Engineer: The target is an ArnR1-like winged helix-turn-helix domain-containing protein: MVVKRRSRLEVIMDIMFLIQSKGGKVKPTHILYGANLSHGVLKENLDFLISKDFIRRIGDDKRIFYEITKEGLSQINEFRRIQKFKNAFGID
The starting nanobody, numbered sequentially like the target, is: QVKLEESGGGLVQAGRSLRLSCAASEHLSDILIMGWFRQAPGKERESVAVIIIIIDDTSYADSVKGRFTISRDNAKKTLYLQMNSLKPEDTAVYYCAAVLYGGSDKLSWGQGTQVTVSS

In silico complex, binder last:
């Protein structure tokens, strides 16, 4: 069986849902394993999400956490709307 | 709701290029998802190219990959479709569609622009 790679939207949503499900604050290693990512993909997507203020980095170099922002919570709802439109748009 | 107006269609020889424009009534940052559809005579409307604006994620139908490119100009509130290496099979009415952030789940549609590719 061939495992289909996740879309960029799916990866972003998996990261944000994981942070939300862990009480809104999570270590990077929990995201890495919980969302089944490589270190490179994780860094790219965390940098993107921070740049959009959907998550923020807190703590110091030894105890880094990521937490979802109020803007990020609102954006999760909009991403869910996009998932609904994928079938109507006829592309994966 | 957003108002959309397509332009740039016409008659073009196979192998040539056209660029379609879709002018929106709202700033593109207020648009959640936007894209191009087409409908050939006697066929169902099909998606051609889609962009999720906030994450800048583009997707294309297999039949147009490598030939068509979606792009945008935020200052002009305009989405573009660059159509290269046109084939007679690309002949259709092309429509722009969009959904706003926080708005209705109903797609807003333009009136369409005709593209005819002669062999």
């Amino acid at each position: 069986m061939v495992v289909k790679r996740r879309s960029r939207l799916e990866v972003i949503m998996d990261i944000m849902f994981l942070i939300q499900s862990k009480g809104g604050k999570v270590k990077p290693t929990h995201i890495l394993y919980g969302a089944n990512l490589s270190h490179g993909v994780l860094k790219e997507n965390l940098d993107f999400l921070i740049s959009k203020d959907f998550i923020r980095r807190i703590g110091d170099d030894k105890r880094i956490f990521y937490e979802i922002t109020k803007e990020g919570l609102s954006q999760i709802n909009e991403f869910r709307r996009i998932q609904k439109f994928k079938n109507a748009f006829g592309i994966d | 709701q957003v108002k959309l107006e397509e332009s740039g269609g016409g008659l073009v020889q196979a192998g040539r290029s056209l660029r379609l424009s879709c002018a929106a009534s709202e700033h593109l940052s207020d648009i959640l998802i936007m894209g191009w559809f087409r409908q050939a005579p006697g066929k169902e409307r099909e998606s051609v190219a889609v962009i999720i604006i906030i994450i800048d994620d583009t997707s294309y139908a297999d039949s147009v990959k490598g030939r068509f490119t979606i792009s945008r100009d935020n200052a002009k509130k305009t989405l573009y479709l660059q159509m290269n290496s046109l084939k007679p099979e690309d002949t259709a009415v092309y429509y722009c569609a969009a959904v706003l952030y926080g708005g209705s789940d109903k797609l807003s549609w333009g009136q369409g622009t005709q593209v005819t590719v002669s062999s």

Analyst: All structures and changes in binding here are predictions, not measurements.

Engineer: What happens with Leu100 to Ile and Tyr101 to Trp in the binder's CDR3?

Analyst: The mutant is predicted to bind worse. Ile100 keeps the backbone hydrogen bond to the target's Arg81. Trp101 still lies against the target's Gln75 and Glu78 but loses tyrosine's hydrogen bond to Gln75, which may contribute. The starting design remains our reference.

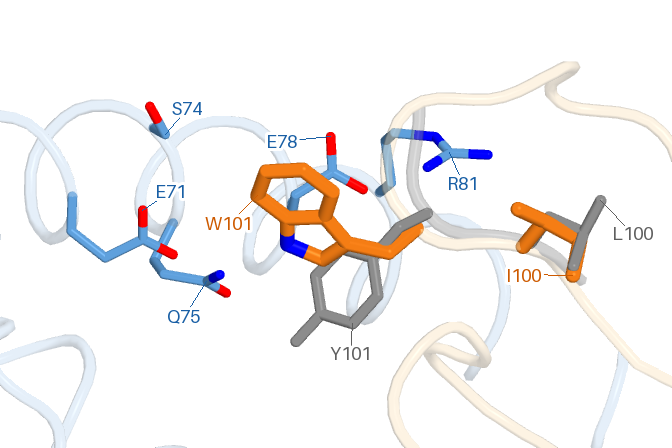
Tyr101 to Trp and Leu100 to Ile near the target's Gln75, Glu78 and Arg81, with old side chains gray, new ones orange and target residues blue. Throughout, dashed lines are the polar contacts of just the one model drawn; some don't hold up in repeat predictions, and the text doesn't count them.

Engineer: And Gly102 to Arg with Ser104 to His, in the same loop?

Analyst: Predicted affinity is about unchanged, so neither is kept. Arg102 adds a salt bridge to the target's Glu71 and a hydrogen bond to its Ser74, while His104 preserves the backbone bond to its Arg81. The contacts don't explain why these additions bring no gain.

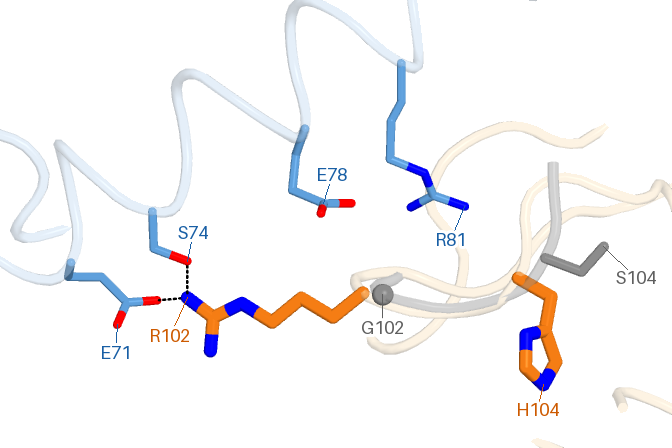
Gly102 to Arg and Ser104 to His beside the target's Glu71, Ser74, Glu78 and Arg81.

Engineer: What about Ile33 to Val in CDR1, Val50 to Tyr in CDR2 and Leu107 to Ile in CDR3?

Analyst: Together they are predicted to be neutral, and the reference stays. All three positions still touch the target's Phe89, and the larger Tyr50 also reaches its Gly90. This greasy patch seems to accept several hydrophobic shapes.

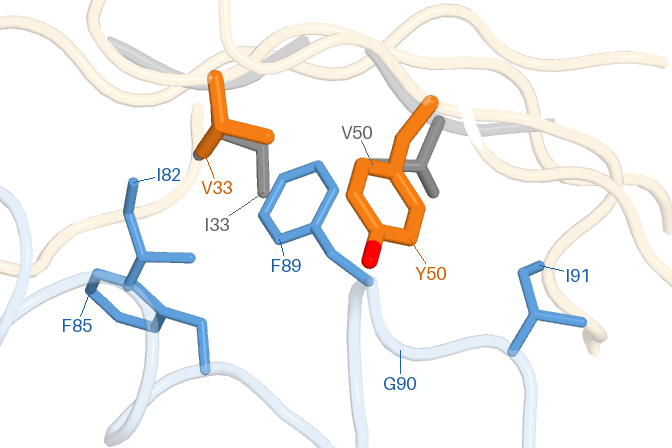
Val50 to Tyr and Ile33 to Val with the target's Phe85, Phe89, Gly90 and Ile91.

Engineer: Suppose we combine Gly35 to Ile in CDR1, Ser59 to Val in CDR2 and Gly103 to Gln in CDR3.

Analyst: The mutant is predicted to bind about as well as the reference, which stands. Ile35 gains contact with the target's Phe89, and Val59 meets its Ile91 as serine does. However, binder positions 102 and 103 lose backbone bonds to the target's Glu78 and Arg81, so gains and losses may cancel.

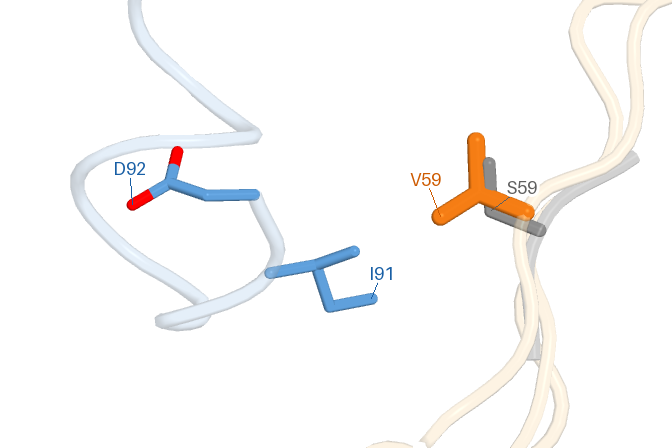
Ser59 to Val next to the target's Ile91 and Asp92.

Engineer: How does Ile55 to Val in CDR2 fare with Gly103 to Leu?

Analyst: Again predicted affinity hardly moves, and we keep neither. The shorter Val55 holds the target's Leu9 and Phe48 and meets Arg8, but no longer reaches Ile12 or Phe79. Leu103 gives up the bond to the target's Arg81. New hydrogen bonds from the binder's Asp57 to the target's Ser7 and Leu9 backbone may compensate.

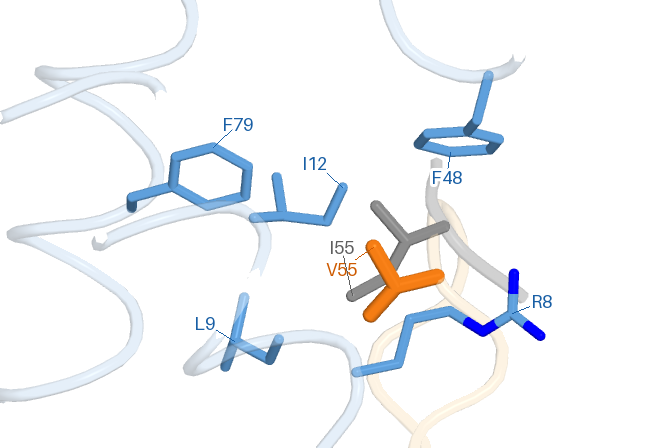
Ile55 to Val among the target's Arg8, Leu9, Ile12, Phe48 and Phe79.

Engineer: Take Val99 to Ala, Tyr101 to Gln and Gly102 to Arg, all in CDR3.

Analyst: This mutant is predicted to bind more tightly and becomes the reference. Ala99 still touches the target's Phe85, while Gln101 only grazes the surface that tyrosine covers. Arg102 again engages the target's Glu71 and Ser74, and the binder's Asp105 gains a salt bridge to the target's Lys84. Since Arg102 brings no gain alongside His104, the combination seems to matter.

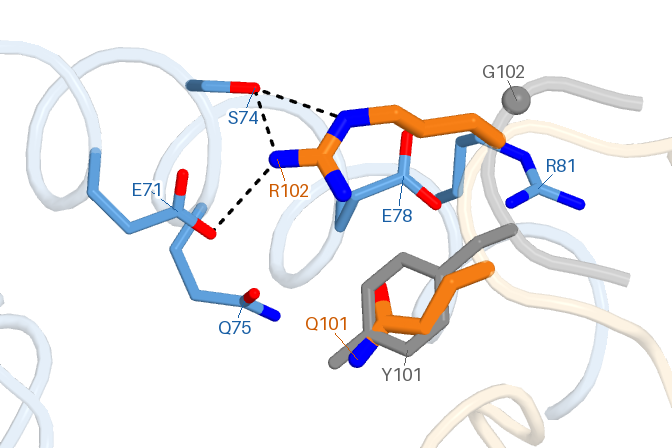
Gly102 to Arg and Tyr101 to Gln facing the target's Glu71, Ser74, Gln75 and Glu78.

Engineer: What do Ile55 to Asp and Asp105 to Glu do?

Analyst: Predicted affinity falls sharply, so both are dropped. Ile55 nestles among the target's Leu9, Ile12, Phe48 and Phe79, whereas Asp55 makes little contact, probably because a charge is costly in such oily surroundings. Glu105 also loses aspartate's salt bridges to the target's Arg81 and Lys84. Either mutation could be responsible.

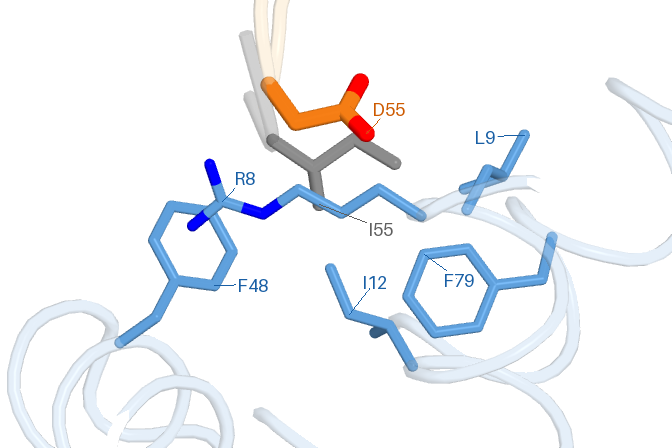
Ile55 to Asp beside the target's Leu9, Ile12, Phe48 and Phe79.

Engineer: And Ile52 to Thr in CDR2, paired with Leu107 to Arg?

Analyst: The pair is predicted to be strongly deleterious and is discarded. Thr52 keeps the target's Ile82 but lets go of Leu9. Arg107 still lies against the target's Phe85 and Phe89, but brings a charge where leucine is nonpolar. Both plausibly weaken hydrophobic packing, despite new polar contacts elsewhere with the target's Lys86.

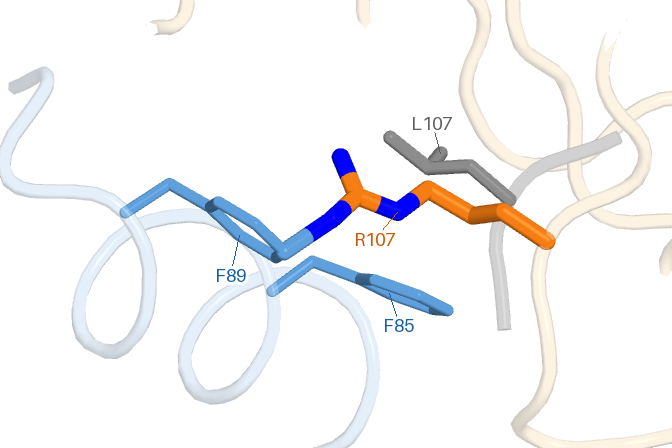
Leu107 to Arg against the target's Phe85 and Phe89.

Engineer: What if we make Gln101 to Tyr and Arg102 to Gly, leaving Ala99 in place?

Analyst: Predicted affinity decreases, so the reference holds. Tyr101 recovers its hydrogen bond to the target's Gln75, but Gly102 has no side chain to reach its Glu71 or Ser74. Ala99 alone therefore falls short, and the Gln101 and Arg102 pair appears to contribute.

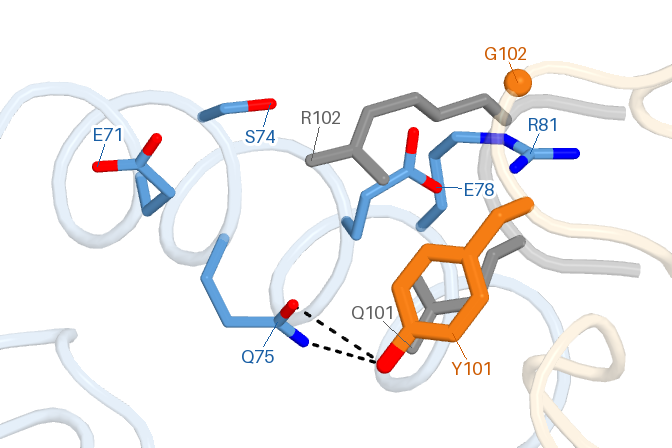
Arg102 to Gly and Gln101 to Tyr near the target's Glu71, Ser74, Gln75 and Glu78.

Engineer: How about Ile55 to Thr, Gln101 to Ala and Arg102 to Gly?

Analyst: That mutant is predicted to bind more weakly and is set aside. Thr55 only brushes the target's hydrophobic cluster around Leu9, and Ala101, like glutamine, contacts little. The salt bridge to the target's Glu71 disappears again. Removing Arg102 is common to this mutant and the previous one, making it a reasonable suspect.

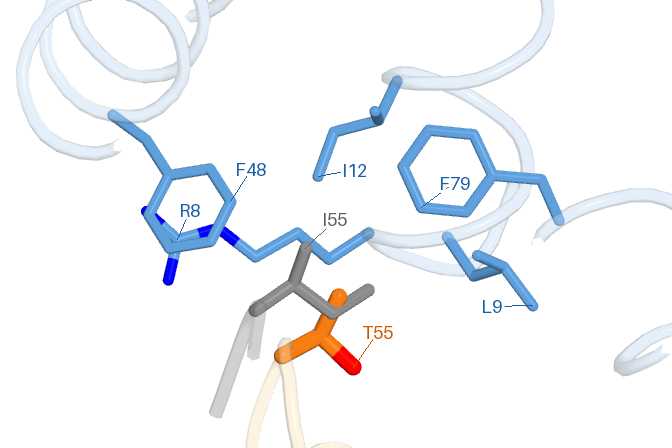
Ile55 to Thr with the target's Arg8, Leu9, Ile12, Phe48 and Phe79.

Engineer: What comes of Ile33 to Leu with Ile53 to Pro in CDR2?

Analyst: Predicted affinity rises, and both mutations enter the reference. Leu33 touches the target's Phe85 as isoleucine does, and position 53 has no steady target contact either way. Elsewhere, the binder's Ser47 gains a hydrogen bond to the target's Gly90 backbone, and its Trp109 meets the target's Phe89. Proline may stiffen the loop favorably, but the local contacts don't explain the gain.

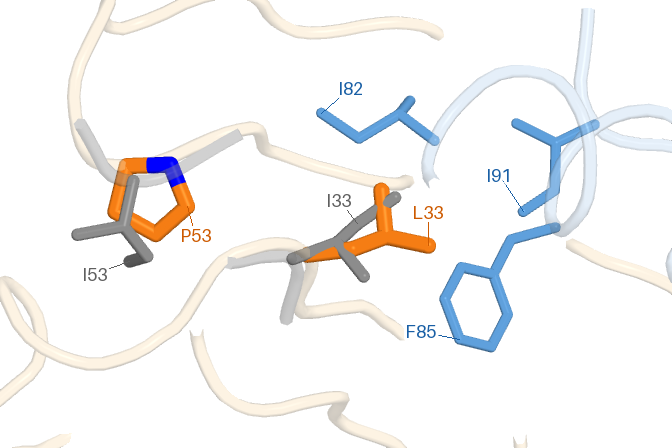
Ile33 to Leu and Ile53 to Pro, with the target's Ile82, Phe85 and Ile91.

Engineer: Consider Asp57 to Ser in CDR2, with Ala99 to Asp and Gly103 to Asp.

Analyst: The mutant is predicted to bind far worse, leaving the reference unchanged. Asp99 forms a salt bridge with the target's Arg81, but binder positions 100 and 103 lose their backbone bonds to that residue. Ser57 also loses contact with the target's Arg8. The added charges may disturb CDR3, and Asp99 has to sit against the target's nonpolar Phe85.

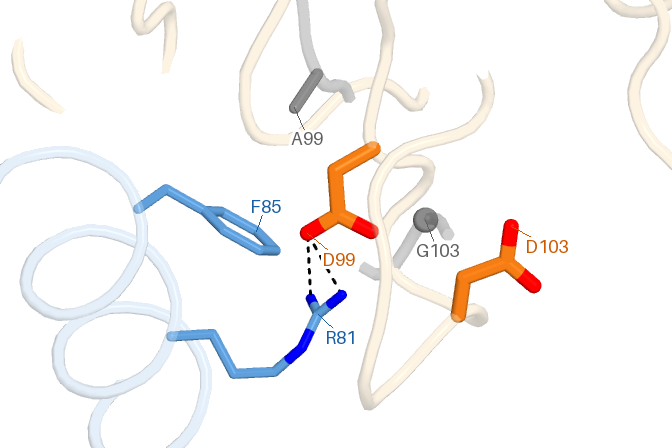
Ala99 to Asp and Gly103 to Asp by the target's Arg81 and Phe85.

Engineer: What about Ile54 to Leu and Ile55 to Thr in CDR2, plus Gln101 to Arg?

Analyst: These are predicted to be beneficial together, and the mutant becomes the reference. Leu54 adds the target's Phe48 and Lys52 to existing contacts with Phe54 and Phe79. Thr55 keeps only the target's Leu9, while the binder's Asp57 gains hydrogen bonds to the target's Ser7 and Leu9 backbone. Arg101 retains the bond to the target's Gln75 and adds a salt bridge to its Glu71. Leu54 may cover some of what Thr55 vacates, though no mutation can be credited alone.

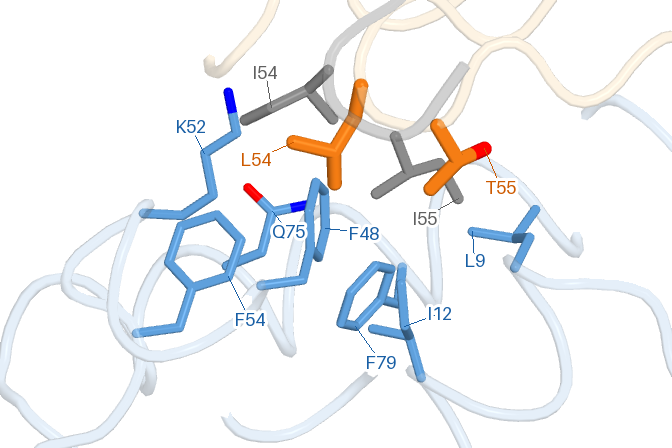
Ile54 to Leu and Ile55 to Thr among the target's Leu9, Phe48, Lys52, Phe54 and Phe79.

Engineer: And Leu33 to Ile, Pro53 to Ile and Asp57 to Glu?

Analyst: Predicted affinity falls, so none is carried forward. Ile33 keeps the target's Phe85 and Phe89, and position 53 still has no steady contact. The longer Glu57 trades a hydrogen bond to the target's Ser7 for one to its Arg8 backbone. The binder's Ile52 slips off the target's Leu9, perhaps reflecting a changed loop shape.

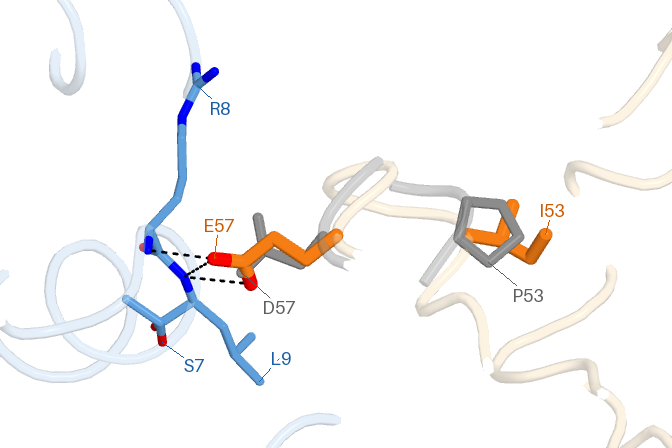
Asp57 to Glu and Pro53 to Ile, with the target's Ser7, Arg8 and Leu9.

Engineer: What is the effect of Leu32 to Gln in CDR1, Leu54 to Ile and Leu100 to Phe?

Analyst: The mutant is predicted to bind much more weakly, and the reference stays. Gln32 makes hydrogen bonds to the target's Glu78 and Arg81 but loses its Phe85. Ile54 retains only the target's Phe54, and Phe100 keeps the same backbone bond. The binder's Arg102 also loses its salt bridge. The new hydrogen bonds apparently cannot offset these losses.

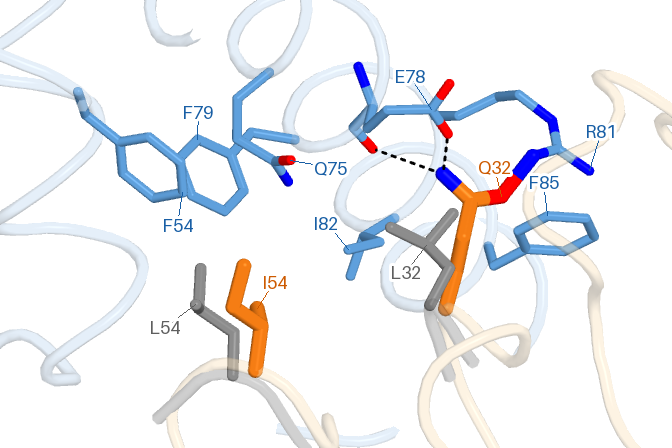
Leu32 to Gln and Leu54 to Ile near the target's Phe54, Glu78, Arg81 and Phe85.

Engineer: Suppose we make Leu32 to Trp, Gly103 to Asp and Ser104 to Tyr.

Analyst: Predicted affinity decreases steeply, and all three are dropped. Trp32, though larger, loses the target's Phe85. Binder positions 100, 103 and 104 all lose their backbone bonds to the target's Arg81. Both mutants containing Asp103 fare very poorly, whereas those with Gln103 or Leu103 are neutral, so aspartate may suit this loop especially badly.

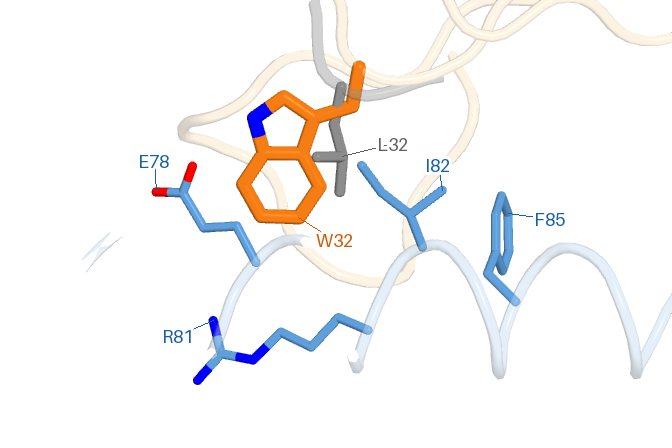
Leu32 to Trp against the target's Glu78, Arg81, Ile82 and Phe85.

Engineer: How do Ala99 to Pro and Asp105 to Glu compare?

Analyst: They are predicted to be deleterious and are not kept. Pro99 still touches the target's Phe85, but Glu105 pairs with its Lys84 instead of Arg81. Both mutants with Glu105 lose the Arg81 salt bridge, suggesting that aspartate's shorter reach fits better, although proline could also strain the loop.

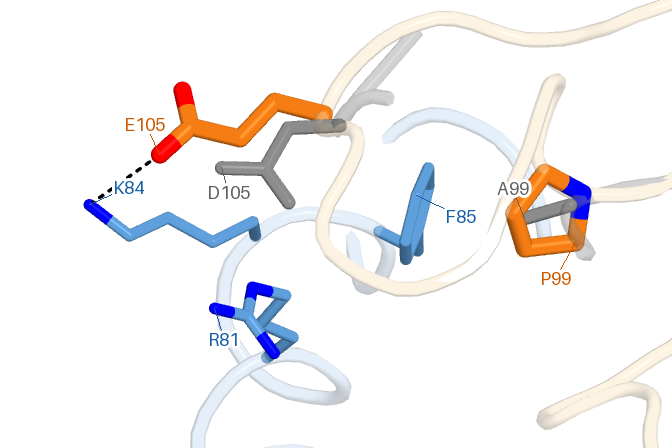
Asp105 to Glu and Ala99 to Pro beside the target's Arg81, Lys84 and Phe85.

Engineer: What about Leu33 to Ile, Thr55 to Ile and Asp57 to Glu?

Analyst: The mutant is predicted to bind about equally well, so the reference remains. Ile33 keeps its contacts, Ile55 regains the target's Ile12 and Phe48, and Glu57 loses the target's Ser7 but forms a salt bridge with its Lys86. The earlier mutant with Ile33 and Glu57 fares worse, so retaining Pro53, restoring Ile55 or both probably help here.

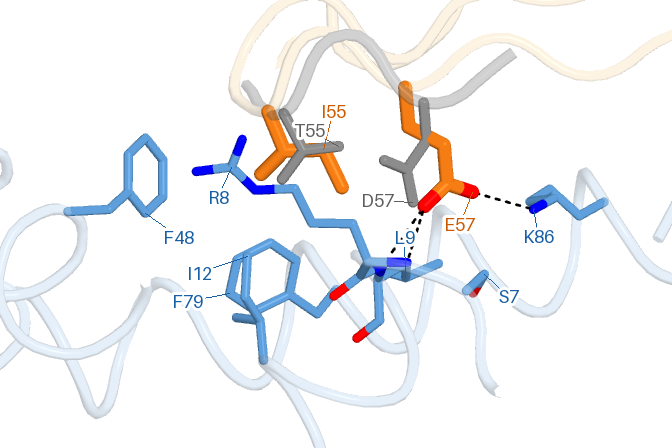
Asp57 to Glu and Thr55 to Ile near the target's Ser7, Leu9, Ile12, Phe48 and Lys86.

Engineer: And Leu32 to Glu, Leu54 to Phe and Leu107 to Ile?

Analyst: Predicted affinity falls a long way, and the reference stands. Phe54 and Ile107 keep the same target partners as the leucines they replace. Glu32 loses the target's Arg81 and Phe85 and puts a negative charge next to its Glu78. That repulsion and the lost packing are the likeliest causes.

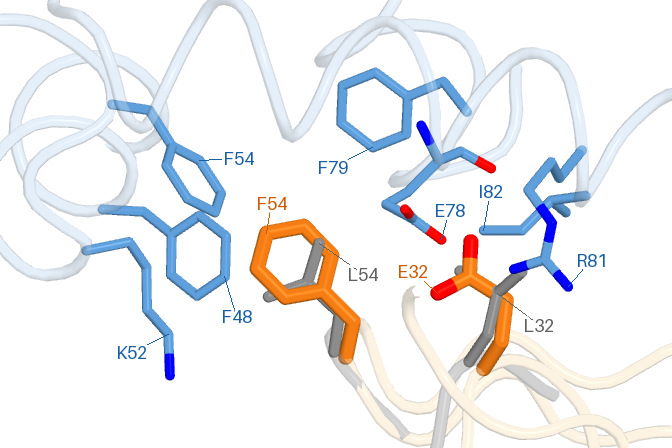
Leu54 to Phe and Leu32 to Glu with the target's Phe48, Phe54, Glu78 and Ile82.

Engineer: Which design comes out best overall?

Analyst: The current reference, carrying Leu33, Pro53, Leu54, Thr55, Ala99, Arg101 and Arg102, is predicted to bind far better than the start, with a confidently modelled interface: QVKLEESGGGLVQAGRSLRLSCAASEHLSDILLMGWFRQAPGKERESVAVIIPLTDDTSYADSVKGRFTISRDNAKKTLYLQMNSLKPEDTAVYYCAAALRRGSDKLSWGQGTQVTVSS

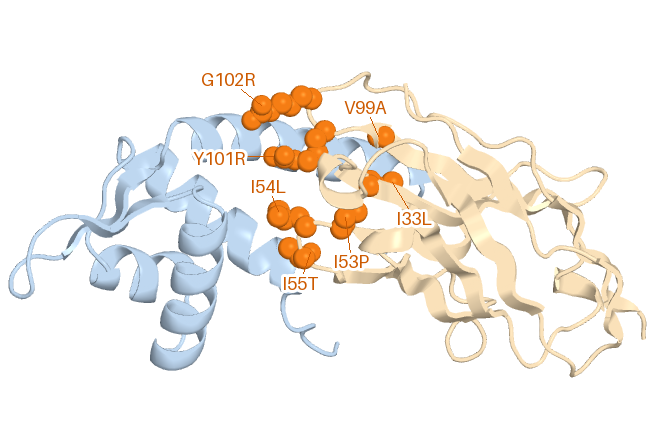
The final complex, with the target pale blue, the binder pale orange and side chains that differ from the start as orange spheres.

Engineer: So what does this target want from a binder?

Analyst: The predictions favor broad hydrophobic contact bordered by well-placed polar groups. The binder's Leu32, Leu33, Phe37, Val50, Ala99 and Leu107 cover the target's Ile82, Phe85, Phe89 and Ile91. In CDR2, Ile52 and Leu54 meet the target's Leu9, Phe48, Phe54 and Phe79, with proline behind them at 53. Binder position 55 accepts an uncharged isoleucine, valine or threonine, depending on context, while Asp57 bonds to the target's Ser7 and Leu9 backbone.

In CDR3, the predictions favor arginines at 101 and 102 facing the target's Glu71, and a loop that holds the target's Arg81 through Asp105 and the backbone at 100, 103 and 104. They argue against replacing the binder's Leu32, lengthening Asp105, placing aspartate at 55, 99 or 103, or making 52 and 107 polar, though each of these warnings comes from combined mutations.